# Reshaping a minibinder against a nucleotide-binding protein

The target was a nucleotide-binding protein: MAKPKFRLPETEDGTVVFNTDPLIIKSHYRIDYIHSYAEDSPFFIGLSQGKLLGSECRRCHERFATPRAYCMQCGSATKWIELPLEGRVHTWTTCYMGSEEFLKETPFNLVLVEFDGVDTLFLARLVGVTQDQIQIGMRIRAQFLRNSKFKPTDVYFVPA

The starting minibinder had 63 residues: GYNVYVYVIINGKLYIFYFPFKKKDKKELLEEVLDFLIWILNKFFFFPKKKKKFKFKIYIYYD

Predicted starting complex, target first:
């Protein structure tokens, strides 16, 4: 993939960025550890800047909602693209953690998001609605955590 | 610690993920599971928009 250009982001929540190519971060969780997302690093930097980055095939122009170094249709190299922040519910599921006795404690909704001009769906959390309010085709928009942790859950969706 | 089992059903196919977590509260556990699950499913599974009848279910269980 052609690499987007980023300057080193700053954070306020104790997450420290050491490098952006590849992205190298230090997260404070009970244990200090170092990890990297490798060639997917620009996606997570993008989340810290309020952007959803996907990929576009350089040959067939198929657009993927997630970063993919090579096109799943034709195998050609891809480039980074910026996705729209508004989309629609394609499909959803409600998830419960734990046994039946804990079902009331942690329900959350996951959604496959459909974007205009993008050929694949994006899986994310849907927040701000109860499961009985969710409808296929419902308009939703991306929200980003103010203090990025450089994690997939830094982005979630809410009703538009 | 918790042993977390995530059952993902996509168009009738079952996928099982197992997470042996050390001692954590439930919120931290949820966040860890979500981060892994969301990224792995987005990267590993192909979700073409042209397929209009995507059905998926996810069950998370821990003991």
């Amino acid at each position: 993939m052609a690499k987007p250009k980023f300057r080193l982001p700053e954070t306020e929540d104790g997450t420290v960025v050491f490098n952006t190519d590849p992205l190298i971060i230090k997260s404070h969780y009970r244990i200090d550890y170092i990890h990297s997302y490798a060639e997917d690093s620009p996606f997570f930097i993008g989340l810290s800047q309020g952007k959803l980055l996907g990929s576009e095939c350089r040959r067939c122009h198929e657009r993927f909602a997630t970063p993919r170094a090579y096109c799943m249709q034709c195998g050609s190299a891809t480039k980074w693209i910026e996705l729209p922040l508004e989309g629609r519910v394609h499909t959803w599921t409600t998830c419960y953690m734990g046994s039946e006795e804990f079902l009331k404690e942690t329900p959350f909704n996951l959604v496959l998001v459909e974007f205009d001009g993008v050929d694949t769906l994006f899986l994310a959390r849907l927040v701000g609605v109860t499961q009985d309010q969710i409808q296929i085709g419902m308009r939703i928009r991306a929200q980003f955590l103010r203090n990025s942790k450089f994690k997939p859950t830094d982005v979630y969706f809410v009703p538009a | 610690g918790y042993n977390v089992y995530v059952y993902v059903i996509i168009n009738g196919k079952l996928y099982i993920f197992y997470f042996p977590f050390k001692k954590k509260d439930k919120k931290e556990l949820l966040e860890e599971v979500l981060d892994f699950l969301i990224w792995i499913l987005n990267k590993f599974f192909f979700f073409p928009k042209k397929k209009k009848k995507f059905k998926f279910k996810i069950y998370i269980y821990y003991d």

The binder's first helix ran from target M97 and F108 to a pocket around F43, F44 and P152. The following loop paired with the backbone of target D119 and L121, and the binder's third strand lay along target T91 to G98. All structures and binding outcomes here were computed, and none was measured. Each mutant was built on and compared with the baseline, the best design up to that point.

## 1. I60L and Y61T

Modelling I60L with Y61T suggested essentially unchanged binding, so neither was kept. On the binder's strand, L60 lost target F108 but preserved the backbone hydrogen bonds to Y96 and G98. Position 61 only grazed the target either way.

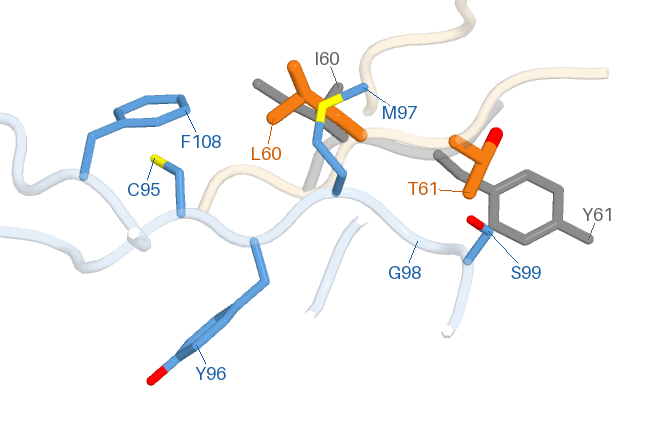
I60L and Y61T near target Y96, M97, G98 and F108, with old side chains gray, new ones orange and target residues blue. Each close-up shows one of several predicted models, with close polar atoms joined by dashes; some don't hold up in repeat predictions, and the text doesn't count them.

## 2. I58N and I60V

Adding I58N and I60V was predicted to weaken binding. N58 still lay against target T93 and C95, where a polar amide may fit less well than isoleucine. The shorter V60 lost target F108, and binder F56 also shed contacts.

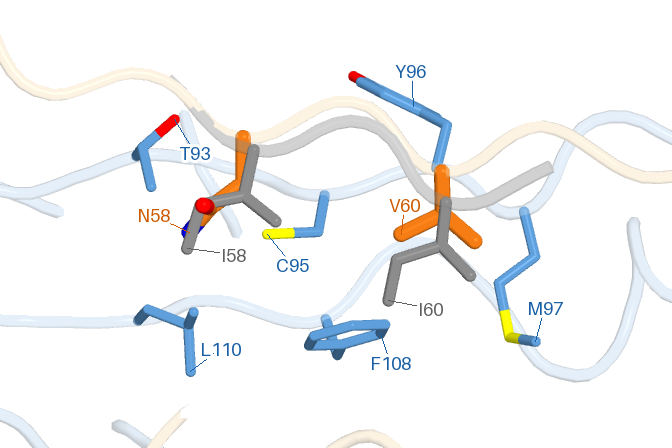
I58N and I60V beside target T93, C95, M97 and F108.

## 3. W39V and K57Q

The expected effect of W39V with K57Q was weaker binding. From the helix, W39 had packed against target D40, F43, F44, P67 and P152, whereas valine reached only P152. Strand position 57 hardly met the target, making the emptied pocket the likelier cause.

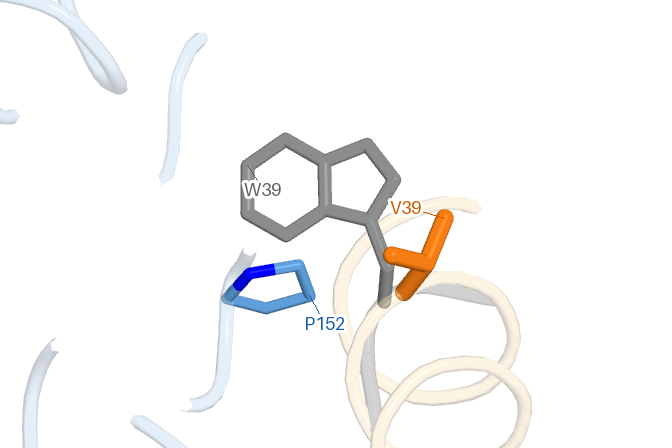
W39V beside target P152, with the old binder laid onto the new pose.

## 4. F46Y and Y61F

Modelling F46Y with Y61F suggested better binding, and this mutant became the baseline. In the loop, Y46 kept target M72 and T120 and traded packing on F64 for a hydrogen bond to E62. F61 made no steady contact, so the new hydroxyl plausibly helped, though it was never tested alone.

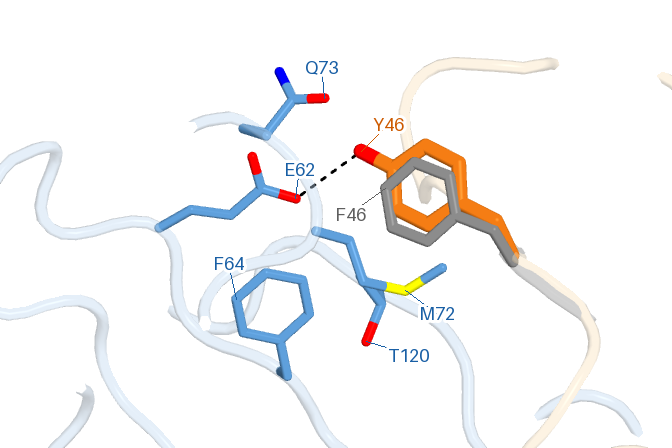
F46Y among target E62, F64, M72, Q73 and T120.

## 5. L34D and F54S

Adding L34D and F54S was predicted to loosen binding. Helix position 34 exchanged packing on target F108 for a salt bridge to R125. In the loop, S54 kept its backbone bond to target T91 but lost L112 and L121. The new charge pair apparently could not repay the lost hydrophobic contact.

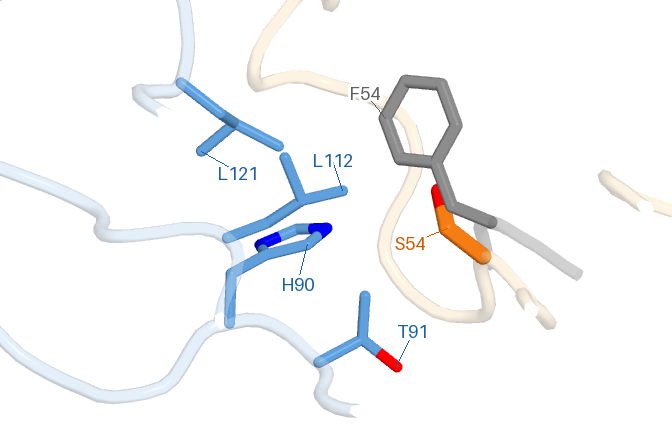
F54S near target H90, T91, L112 and L121.

## 6. L30V, F47L and F56H

The computed effect of L30V, F47L and F56H was far weaker binding. V30 gained neighbours, but loop residue L47 stopped packing on target L112 and L121. On the strand, F56 had covered target T91 to T93, L110, L112 and L123, while histidine retained only L112. Removing both phenyl rings from this leucine-rich surface probably mattered most.

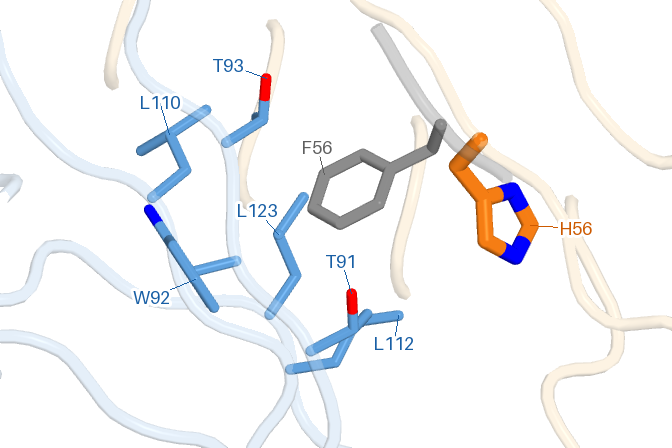
F56H beside target T91 to T93, L110, L112 and L123.

## 7. L29T and K43D

Modelling the helix swaps L29T and K43D pointed to poorer binding. T29 lost target M97. K43 had formed a salt bridge with target D40, and aspartate put a like charge there instead, presumably turning attraction into repulsion.

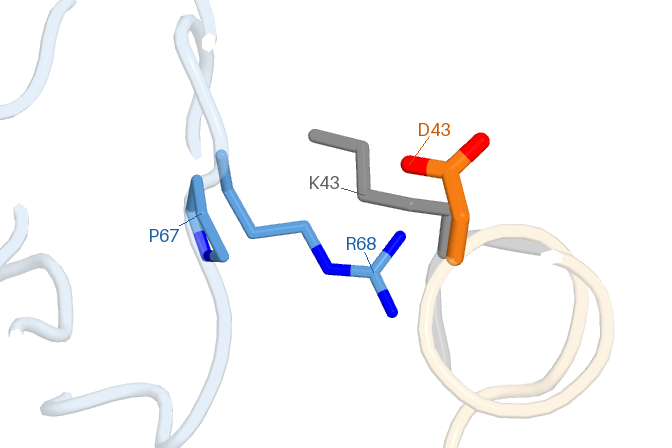
K43D near target P67 and R68, with the old binder laid onto the new pose.

## 8. N42V and F56S

Adding N42V and F56S was predicted to make binding far weaker. No reliable pose emerged, so only the old contacts offered clues. Helix residue N42 had hydrogen-bonded to target T66 and the L123 backbone, which a valine side chain cannot do, and serine offers little of F56's packing surface.

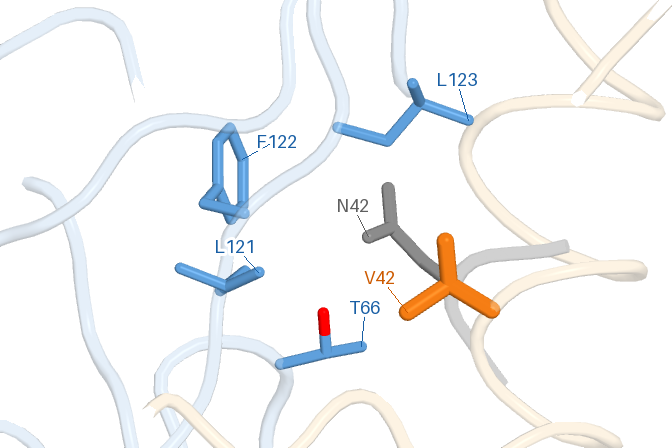
N42V with target T66, L121, F122 and L123.

## 9. L34D and F56I

The expected effect of L34D with F56I was little change in binding, and the baseline stood. D34 again paired with target R125, while I56 packed only on T93 and L112. This hinted that binder position 56 could manage without a ring, and that F54S had been the liability in mutant 5.

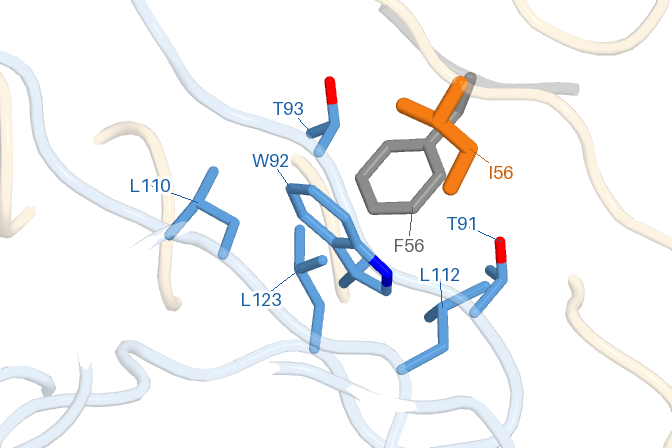
F56I near target T91 to T93, L110, L112 and L123.

## 10. F54K and F56L

Modelling F54K with F56L suggested poorer binding. K54 lay against target H90 and L112 but lost L121, and L56 packed only on T93. Together they may have left the target's leucines too thinly covered.

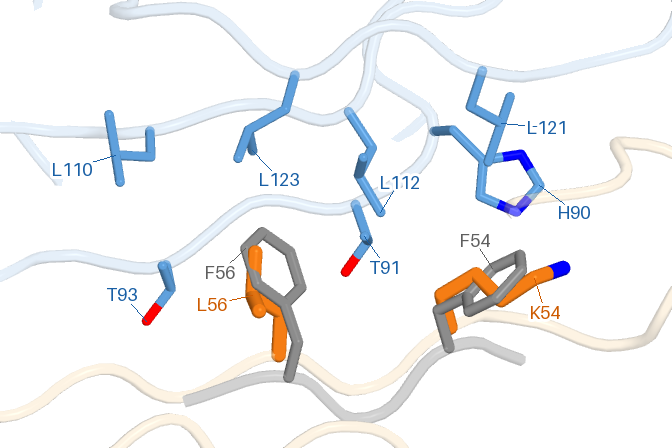
F54K and F56L beside target H90, T93, L112 and L121.

## 11. K26E and F56L

Adding K26E and F56L was predicted to tighten binding, and both entered the baseline. Helix position 26 lost its contact with target F102, and L56 again packed only on T93. Elsewhere, binder V33 and Y46 picked up target M97 and F64, respectively. The contacts did not clearly explain the gain, but it cast suspicion on F54K in the previous mutant.

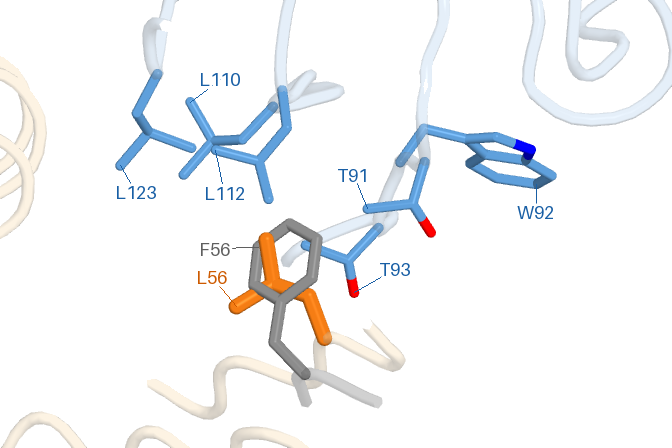
F56L with target T91 to T93, L110, L112 and L123.

## 12. L41V, K53P and F54I

The computed effect of L41V, K53P and F54I was stronger binding, and all were carried forward. V41 stayed on target L123. In the loop, P53 reached target I136, while I54 packed on H90 and L112, gave up L121 and added a backbone bond to H90. Proline may have steadied the loop, although no swap was isolated.

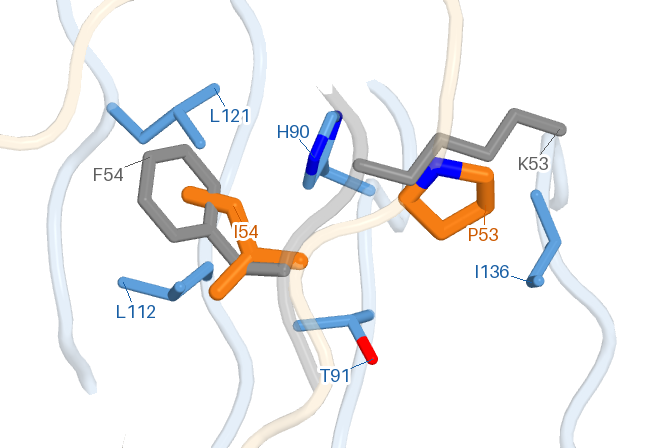
K53P and F54I near target H90, T91, L112, L121 and I136.

## 13. K43T, K52I and I60T

Modelling K43T, K52I and I60T suggested much poorer binding. T43 lost the salt bridge to target D40 and the hydrogen bond to the P67 backbone. T60 lost target F108, and position 52 remained peripheral. As in mutant 7, losing binder K43 was a likely contributor.

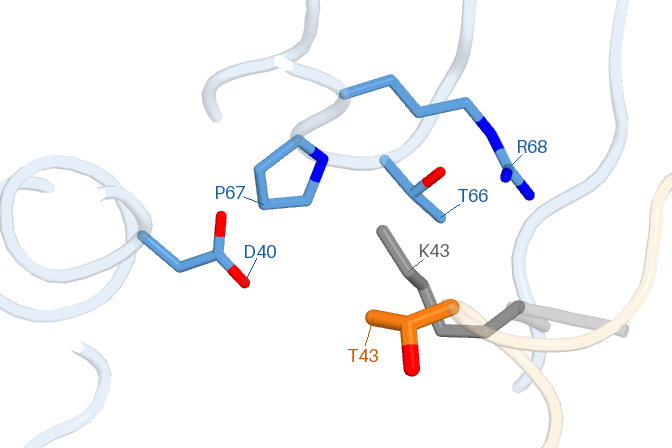
K43T beside target D40, T66, P67 and R68.

## 14. L29Y and K52Y

Adding L29Y and K52Y was expected to weaken binding. Binder positions 29 and 33 both lost target M97, perhaps because tyrosine fitted poorly on that helix face. Y52, like the lysine, merely brushed target H90.

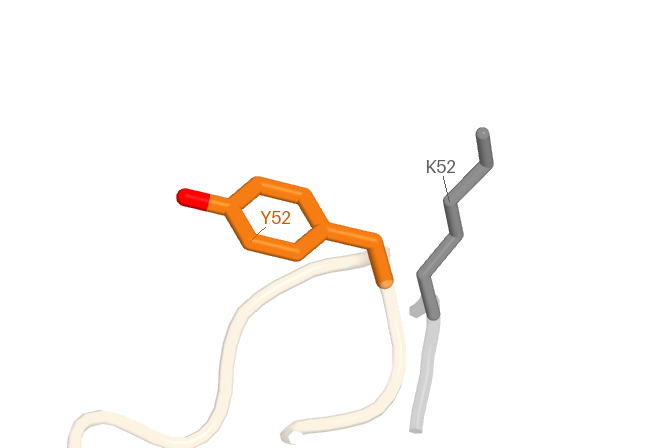
K52Y, with no target residue close enough to draw.

## 15. L30K and I40T

The predicted effect of L30K with I40T was neither stronger nor weaker binding, and neither was kept. K30 lost target F108 but still lay on M97, presumably through its aliphatic stem. Binder position 40 had no steady contact before or after.

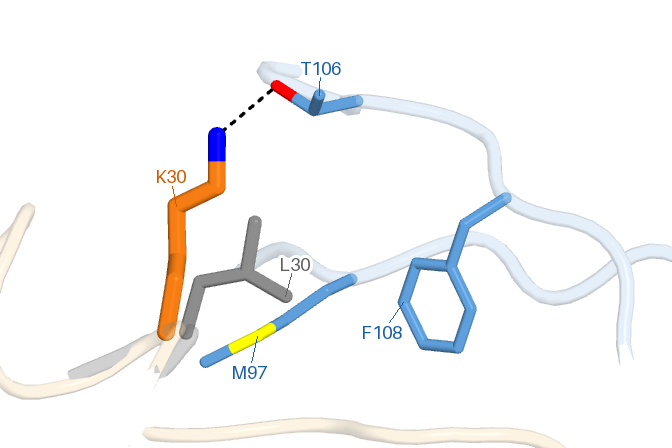
L30K near target M97, T106 and F108.

## 16. F47Q, P48A and K50E

Modelling F47Q, P48A and K50E suggested far poorer binding. Q47 kept its backbone pairing and packing with target L121 but lost L112. The other two loop positions scarcely met the target. The missing ring was a plausible cause, though removing proline may also have loosened the loop.

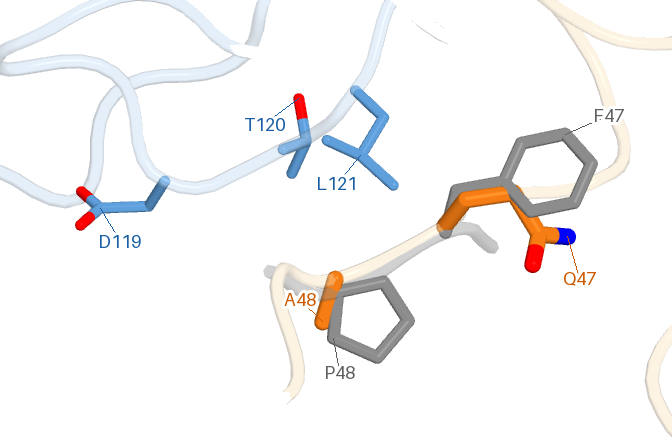
F47Q and P48A beside target D119, T120 and L121, with the old binder laid onto the new pose.

## What the target wants

The best design was mutant 12, carrying K26E, L41V, F46Y, K53P, F54I, F56L and Y61F. It had a confidently modelled interface and was predicted to bind far better than the start.

Its sequence was: GYNVYVYVIINGKLYIFYFPFKKKDEKELLEEVLDFLIWIVNKFFYFPKKKKPIKLKIYIFYD

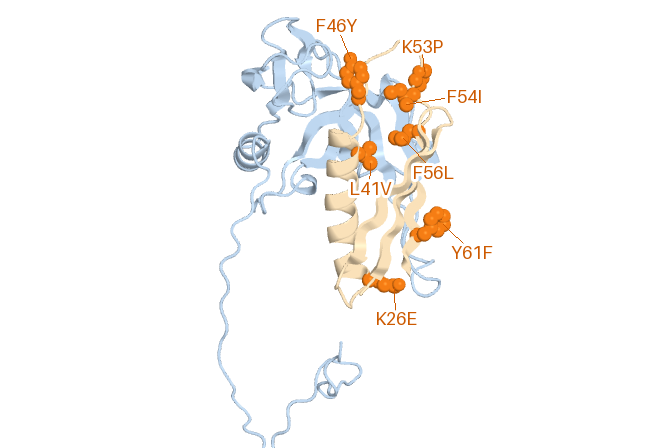
The final complex, with the target pale blue, the binder pale orange and side chains that differ from the start as orange spheres.

Since swaps always came in groups, preferences at single positions remain inferences. On the binder's helix, the predictions favored a large aromatic at 39 for the target's F43/F44 pocket, asparagine at 42 to bond with target T66 and L123, lysine at 43 opposite target D40, and leucine at 29 against target M97.

In the binder's loop and strand, they favored tyrosine at 46 near target E62, phenylalanine at 47 over target L112 and L121, and proline at 53. Aliphatic side chains served at 54, 56, 58 and 60, along the target surface from H90 to M97.

The predictions argued against shrinking binder W39, replacing N42, K43 or F47, or putting polar residues at 54, 56 or 58. Binder positions 30, 40 and 61 appeared more forgiving.